The target is the small ribosomal subunit protein bS6 from an Opitutae bacterium.

Target sequence: MSKRNYKATMVLDPRGNEGGSDEFISQMSDVIRSVDGEVKKVENLGPQDFARKSSSNLSNGVYFQFDIEADPMLPSRLLEKLSLEKKLDRIVVERL

Starting nanobody, numbered sequentially along its chain: EVQLVESGGGLVEAGGSLRLSCVASGLTSNISLLAWFRQVPGQEREFVSHIDAGTGKPYYADSVKGRFTISRDNAKNAMYLQMNELKPDDTAVYYCAAKQNYGGDEDVWVLKFFWGQGTQVTVSS

Folding the sequences together gives this model.
């Protein structure tokens, strides 16, 4: 099956995460690998204000971007794996 | 706009019961009620209970198994948490959560969580 490149943008909800950015990156990298994704690059884009409050009454979050090489089923498997991840406000996966 | 409103919290003695309700508005076919979480100030938000949108199968955190029961009424867009045999350790703000999950083409996939404002549950010893 052909490999594809994806960019996953994750927004960390700081209210529920007492760990640091390095711990979040390590945890999310393990999740990506558990669904057969290869993490090629990770960027911590830092805290950013939302243009609008999140529906969870959050006005900002910490943004991370992961470059991933994986088969075409990666986005659906990753989102399913993260369905109960309390640290996330959102994740957006885009095919590159 | 998705709005989630929790109710049913309050003060109760240890061993007592409360029933929490979460009523949603603005739900579309790709947004569903998901779960109950709770949070004590200074701690991480803790999973309490989840109900599978398709099968209706419930799941519970070990700390609440046998005491709490989650249920859902799709006609009313409501989710409930029956809490029995309450303990002081159950004291927290309880949040209901919904998720939006869409994508289906190969270009963009989105998972977004929605949270209510919370309802306070206080269990006195």
């Amino acid at each position: 099956m052909s490999k594809r490149n994806y960019k996953a943008t994750m927004v960390l909800d700081p209210r529920g995460n007492e760990g640091g950015s390095d711990e979040f990156i390590s945890q999310m990298s393990d999740v990506i690998r558990s669904v057969d994704g290869e993490v090629k690059k990770v960027e911590n884009l830092g805290p950013q204000d939302f243009a609008r409050k999140s529906s969870s009454n959050l006005s900002n979050g910490v943004y991370f971007q992961f470059d991933i090489e994986a088969d075409p089923m990666l986005p659906s498997r990753l989102l399913e794996k993260l369905s109960l991840e309390k640290k996330l406000d959102r994740i957006v996966v885009e095919r590159l | 706009e998705v709005q989630l409103v929790e109710s049913g919290g309050g003060l109760v003695e240890a061993g007592g019961s409360l029933r929490l309700s979460c009523v949603a508005s603005g739900l579309t076919s790709n947004i569903s009620l998901l779960a109950w979480f709770r949070q004590v100030p200074g701690q991480e938000r803790e999973f309490v209970s989840h109900i599978d949108a398709g099968t209706g199968k419930p799941y519970y955190a070990d700390s609440v198994k046998g005491r709490f029961t989650i249920s859902r009424d799709n006609a009313k867009n409501a989710m409930y948490l029956q809490m029995n045999e309450l303990k002081p350790d159950d004291t927290a703000v309880y949040y209901c959560a919904a998720k939006q999950n869409y994508g289906g083409d190969e270009d963009v996939w989105v998972l977004k969580f929605f949270w209510g404002q919370g309802t306070q549950v206080t269990v006195s010893s």

All structures and outcomes here are computed predictions, and none has been tested experimentally.

## Candidate 1

With K112I and F113M, the nanobody is predicted to bind more tightly. Both positions lie in CDR3, which pairs backbone to backbone with the target strand running from Asp89 to Arg95. Lys112 forms a salt bridge with the target's Asp89 but sits near the like-charged Arg90; Ile112 simply packs against Arg90, plausibly relieving repulsion. Met113 keeps the backbone hydrogen bond to Asp89 and rests against that residue, whereas Phe113 rests against Ser83 and Leu88. The binder's Lys99 also gains a hydrogen bond to the target's Glu85 backbone. The swaps share the credit, and this design becomes the incumbent, the best so far.

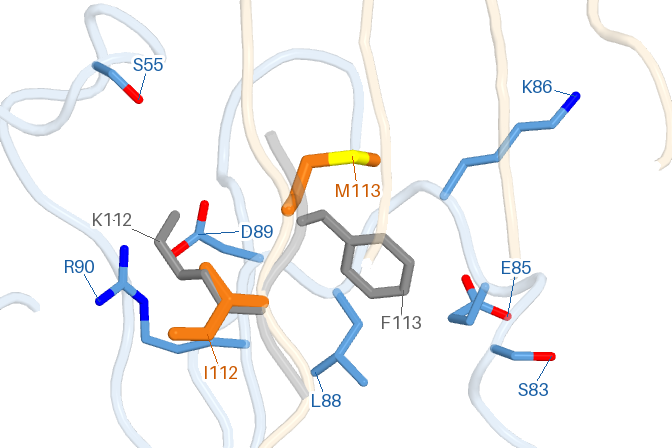
K112I and F113M near target Ser83, Leu88, Asp89 and Arg90, with old side chains gray, new ones orange and target residues blue. In every panel, a dashed line is a polar contact in that particular model; the text goes by what most predictions agree on, which may be fewer bonds.

## Candidate 2

The CDR3 pair G103R and I112P ranks worse than the incumbent. Position 103 makes no lasting contact as either residue, while Pro112 loses the packing against the target's Arg90. Proline also constrains the backbone, which may suit this paired strand poorly.

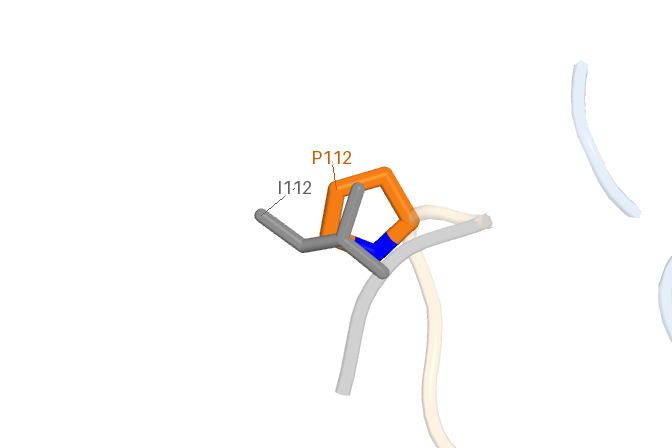
I112P, with the old binder laid onto the new pose and no target residue near enough to draw.

## Candidate 3

L111K is expected to reduce affinity sharply. The binder's Leu111 nestles against the target's Leu79, Leu82 and Ile91 and hydrogen-bonds to the Ile91 backbone. With lysine, no reliable binding arrangement emerges, probably because this hydrophobic patch cannot accommodate a polar, charged group.

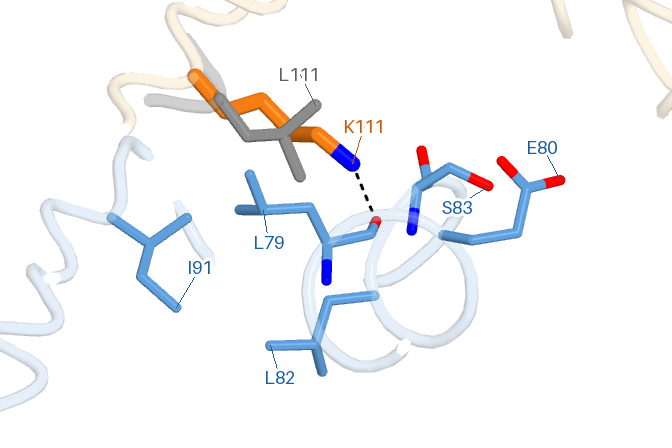
L111K near target Leu79, Leu82 and Ile91.

## Candidate 4

Predicted affinity is much lower with I112Q. Gln112 still lies against the target's Arg90, but the binder's Lys99 loses its bond to Glu85. Branched, nonpolar isoleucine may hold the strand in shape better, although the contacts hardly explain so large a drop.

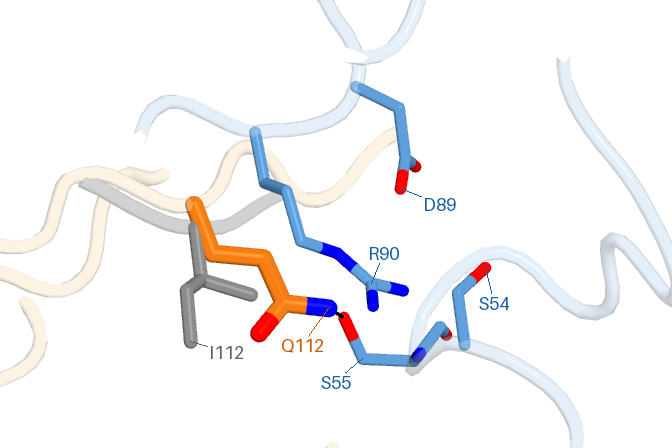
I112Q near target Asp89 and Arg90.

## Candidate 5

Together, V108G and I112F rank far worse. In the incumbent, Val108 only grazes the target's Val92 to Glu94, and Ile112 leans on Arg90. The candidate cannot be placed with confidence. Glycine may loosen CDR3, or the aromatic ring may fit badly.

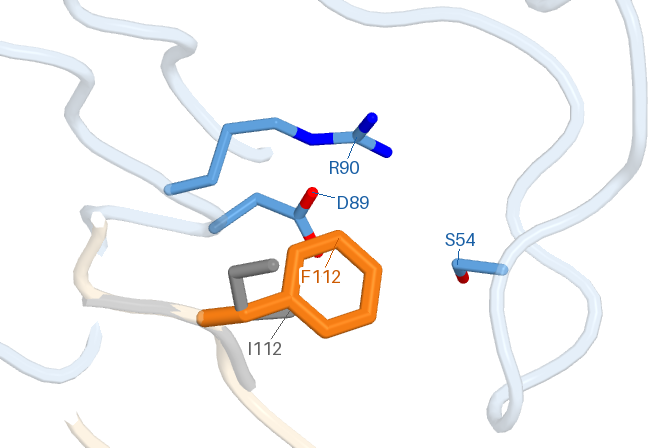
I112F near target Asp89 and Arg90.

## Candidate 6

M113Y is predicted to be severely damaging. Met113 packs and hydrogen-bonds with the target's Asp89, whereas the tyrosine version has no dependable docking. Since the starting design accommodates phenylalanine here, the extra hydroxyl may be part of the problem.

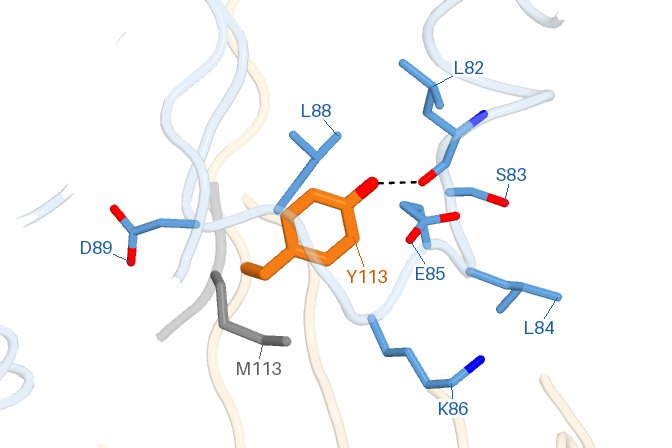
M113Y near target Ser83, Leu88 and Asp89.

## Candidate 7

The design carrying L111T and I112L is predicted to bind far more weakly, and its placement is uncertain. Threonine is smaller and more polar than Leu111, so it probably covers the target's Leu79, Leu82 and Ile91 poorly. The effect of leucine beside Arg90 cannot be separated out.

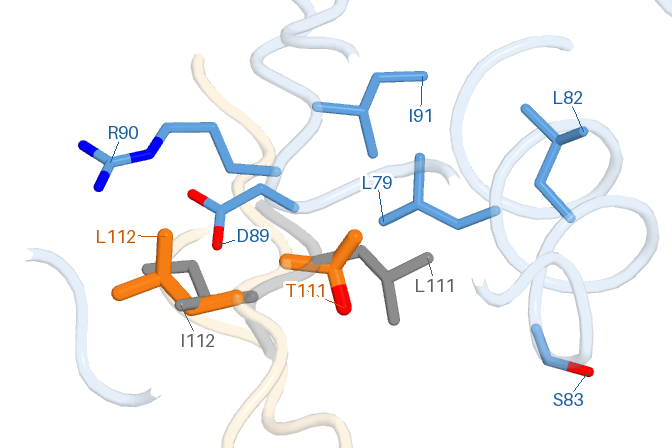
L111T and I112L near target Leu79, Leu82, Arg90 and Ile91.

## Candidate 8

Combining S32K in CDR1 with K99L in CDR3 ranks far worse, leaving no trustworthy model of the complex. Ser32 merely brushes the target's Ser83 and Leu84, while Lys99 packs on Ser83 and bonds to the Glu85 backbone. Leucine's side chain cannot donate that bond, a likely contributor.

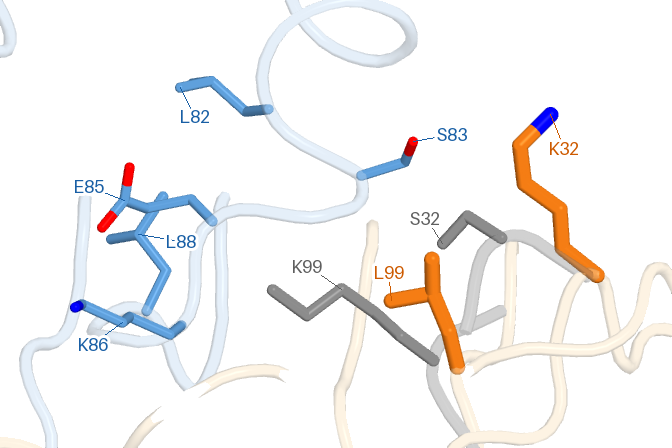
S32K and K99L near target Ser83 and Glu85.

## Candidate 9

D107R with M113Y is expected to reduce affinity greatly. In the incumbent, these positions make backbone bonds at opposite ends of the target strand, to Arg95 and Asp89 respectively. The candidate's binding geometry is unresolved, as with Tyr113 alone, so it reveals little about Arg107.

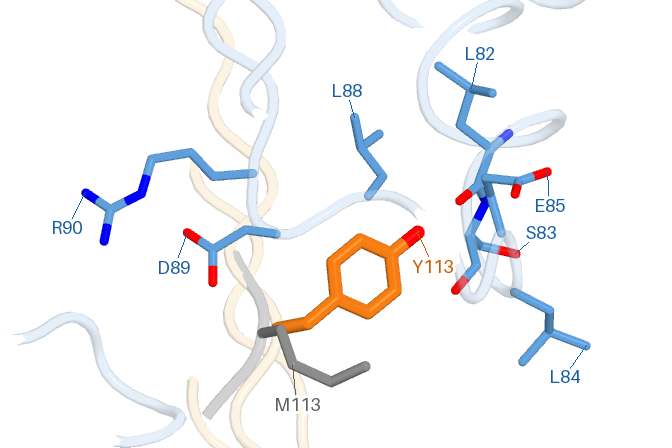
M113Y near target Leu88, Asp89 and Arg90.

## Candidate 10

D52R and K99R are expected to enhance affinity greatly. In CDR2, the binder's Asp52 has no stable partner, but arginine there forms a salt bridge with the target's Glu80. Where Lys99 bonds to the Glu85 backbone, Arg99 reaches the backbones of Leu82, Ser83, Glu85 and Leu88. Its broad guanidinium group suits the carbonyls exposed where a helix ends. The framework's Glu44, Arg45 and Trp115 also engage the target's Lys86. Either swap may drive the gain, and both enter the new incumbent.

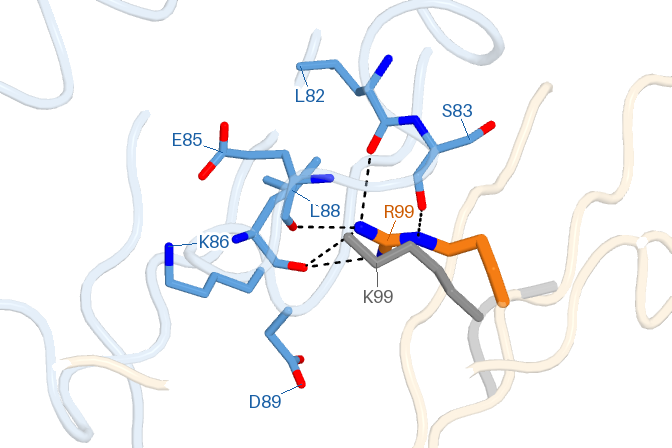
K99R near target Leu82, Ser83, Glu85 and Leu88.

## Candidate 11

With R99K and F114S, predicted affinity is much lower. Lys99 keeps the bonds to the target's Leu82, Ser83 and Glu85 but misses Leu88. In CDR3, Ser114 hydrogen-bonds to the target's Ser55 in place of phenylalanine's packing, and Ile112 slips off Arg90. Positive charge alone may not replace arginine's reach, though F114S could also be responsible.

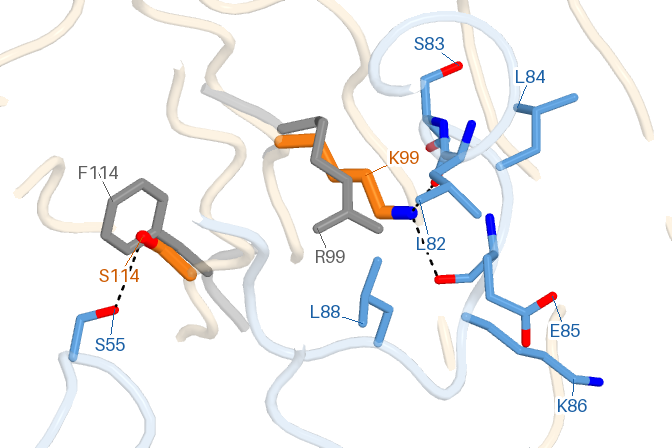
R99K and F114S near target Ser55, Leu82, Glu85 and Leu88.

## Candidate 12

R99Y plus V110G is predicted to be highly damaging, and no convincing complex results. Tyrosine cannot reproduce Arg99's fan of hydrogen bonds, while glycine removes the side chain that Val110 lays against the target's Val92. Either loss could matter.

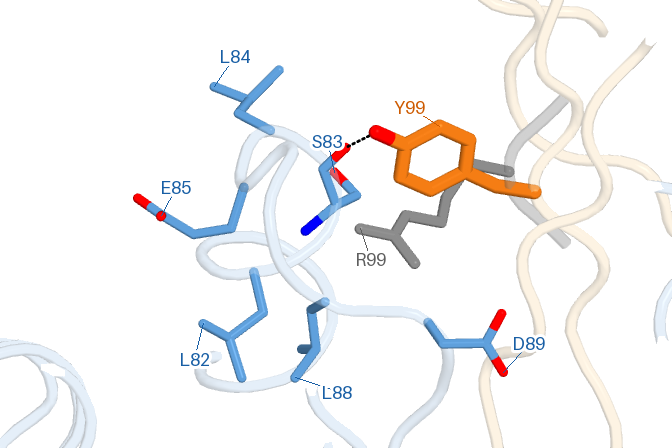
R99Y near target Leu82, Ser83, Glu85 and Leu88.

## Candidate 13

N101R, in CDR3, is predicted to be advantageous. Asn101 scarcely reaches the target's Leu79. Arg101 packs along it, hydrogen-bonds to the Ser76 backbone and forms a salt bridge with Glu80. A long chain with a positive tip seems well matched to this partly hydrophobic, partly acidic helix. Although the binder's Arg45 loses its packing against Lys86, this design becomes the incumbent.

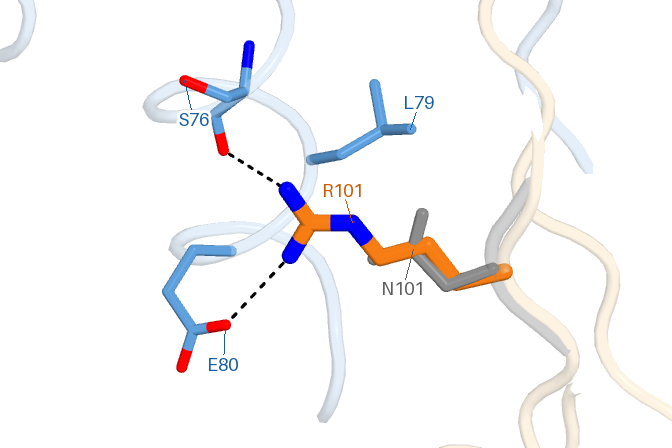
N101R near target Ser76, Leu79 and Glu80.

## Candidate 14

D107R with I112Q is predicted to bind more weakly. Arg107 retains the backbone bond to the target's Arg95 but loses Asp107's packing there, perhaps through charge repulsion. Gln112 still touches Arg90, yet its earlier showing makes it a suspect too.

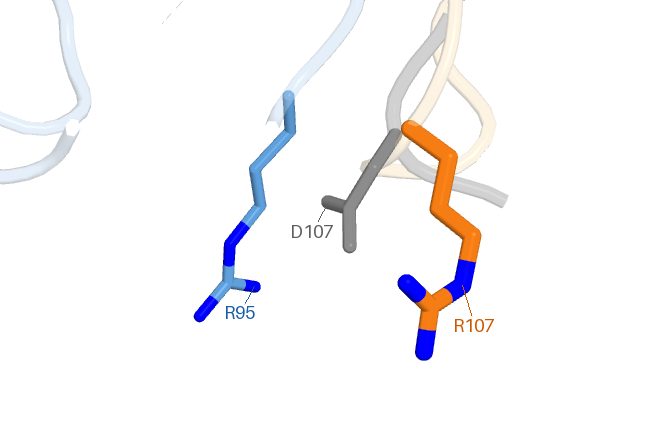
D107R near target Arg95.

## Candidate 15

The neighboring swaps M113Y and F114Y rank far worse. Met113 is anchored at the target's Asp89, while Phe114 only skims Ser56. As with every Tyr113 design so far, the docking is unreliable, so F114Y cannot be judged separately.

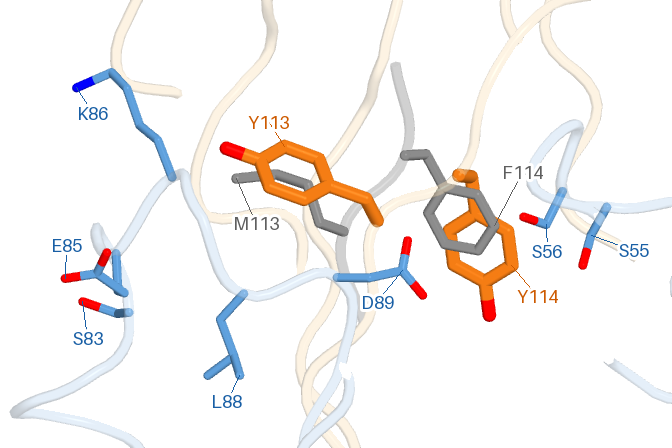
M113Y and F114Y near target Ser56, Leu88 and Asp89.

## Candidate 16

Predicted affinity is far lower with S32K and M113F. Unlike Ser32, Lys32 engages the target, bridging to Glu80 and packing on Ser83, but the binder's Arg52 loses its own bridge to Glu80, suggesting competition. Phe113 keeps the backbone bond to Asp89 while its packing moves to Lys86. The framework contacts rearrange, and the binder's His50 leaves Leu84. New contacts can come at the expense of existing ones.

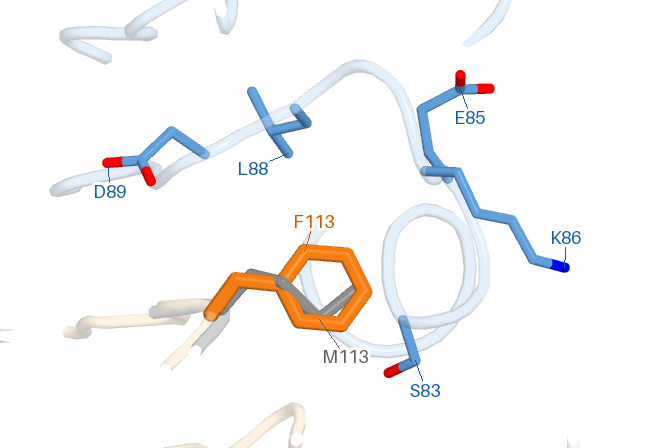
M113F near target Lys86, Leu88 and Asp89.

## Candidate 17

D107R and M113F together are predicted to bind much more weakly. The backbone bonds to the target's Arg95 and Asp89 survive, but the packing against each disappears. Strand pairing alone appears insufficient, though neither swap is isolated.

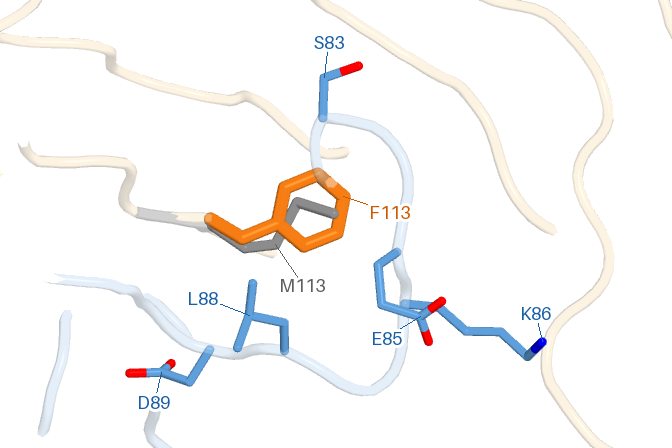
M113F near target Ser83, Leu88 and Asp89.

## Candidate 18

R99L with D107Q ranks far worse. Leu99 still rests on the target's Ser83 but forfeits all of arginine's hydrogen bonds, probably the main cost. Gln107 keeps only the backbone bond to Arg95. The binder's Trp115 also leaves Lys86, while Arg101 adds packing on Glu80.

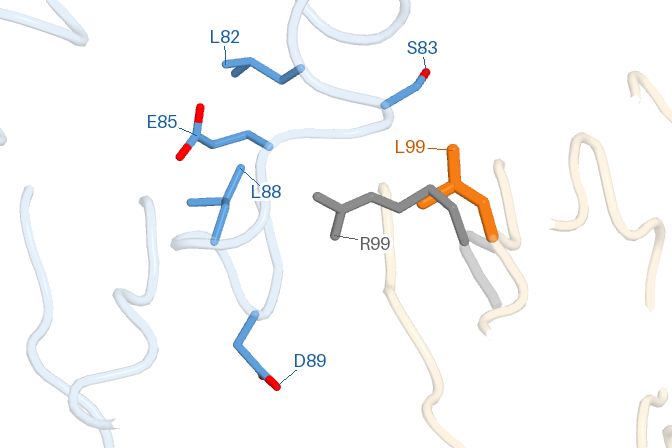
R99L near target Leu82, Ser83, Glu85 and Leu88.

## The final design

Candidate 13 is the best overall. It carries D52R, K99R, N101R, K112I and F113M, and ranks far better than the start, with a confidently predicted interface.

Final sequence: EVQLVESGGGLVEAGGSLRLSCVASGLTSNISLLAWFRQVPGQEREFVSHIRAGTGKPYYADSVKGRFTISRDNAKNAMYLQMNELKPDDTAVYYCAARQRYGGDEDVWVLIMFWGQGTQVTVSS

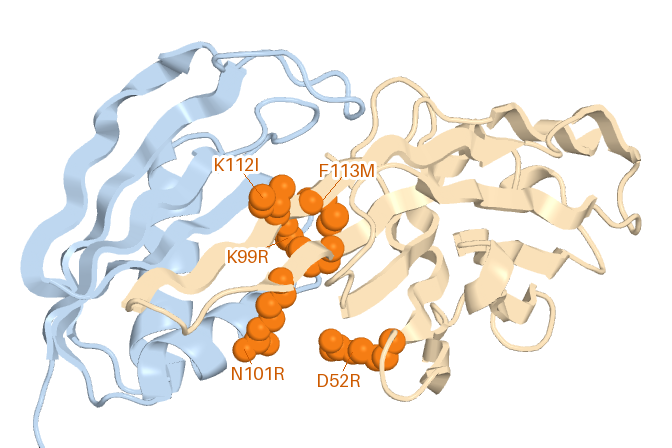
The final complex, with the target pale blue, the binder pale orange and side chains that differ from the start as orange spheres.

The predictions favor a CDR3 that pairs with the target's Asp89 to Arg95 strand and backs that pairing with hydrophobic side chains. Leu111 covers the target's Leu79, Leu82 and Ile91, and Val110 meets Val92. Trp109, never varied, lies against Tyr6, Pro75, Leu79 and Val93. The preferred designs have isoleucine at 112 beside Arg90, flexible methionine at 113 beside Asp89, and aspartate at 107 beside Arg95.

Along the target's helix, the predictions favor arginines: at binder position 99 for the backbone from Leu82 to Leu88, and at 52 and 101 for Glu80. The binder's Phe37, Glu44 and Trp115 add support around the target's Lys86.

The clearest things to avoid, each predicted to be damaging on its own, are lysine at 111, glutamine at 112 and tyrosine at 113. Designs that replace Arg99 or Asp107, put lysine at 32, restore Phe113 or introduce glycine or proline into the paired stretch also rank worse, but that evidence comes only from combined swaps.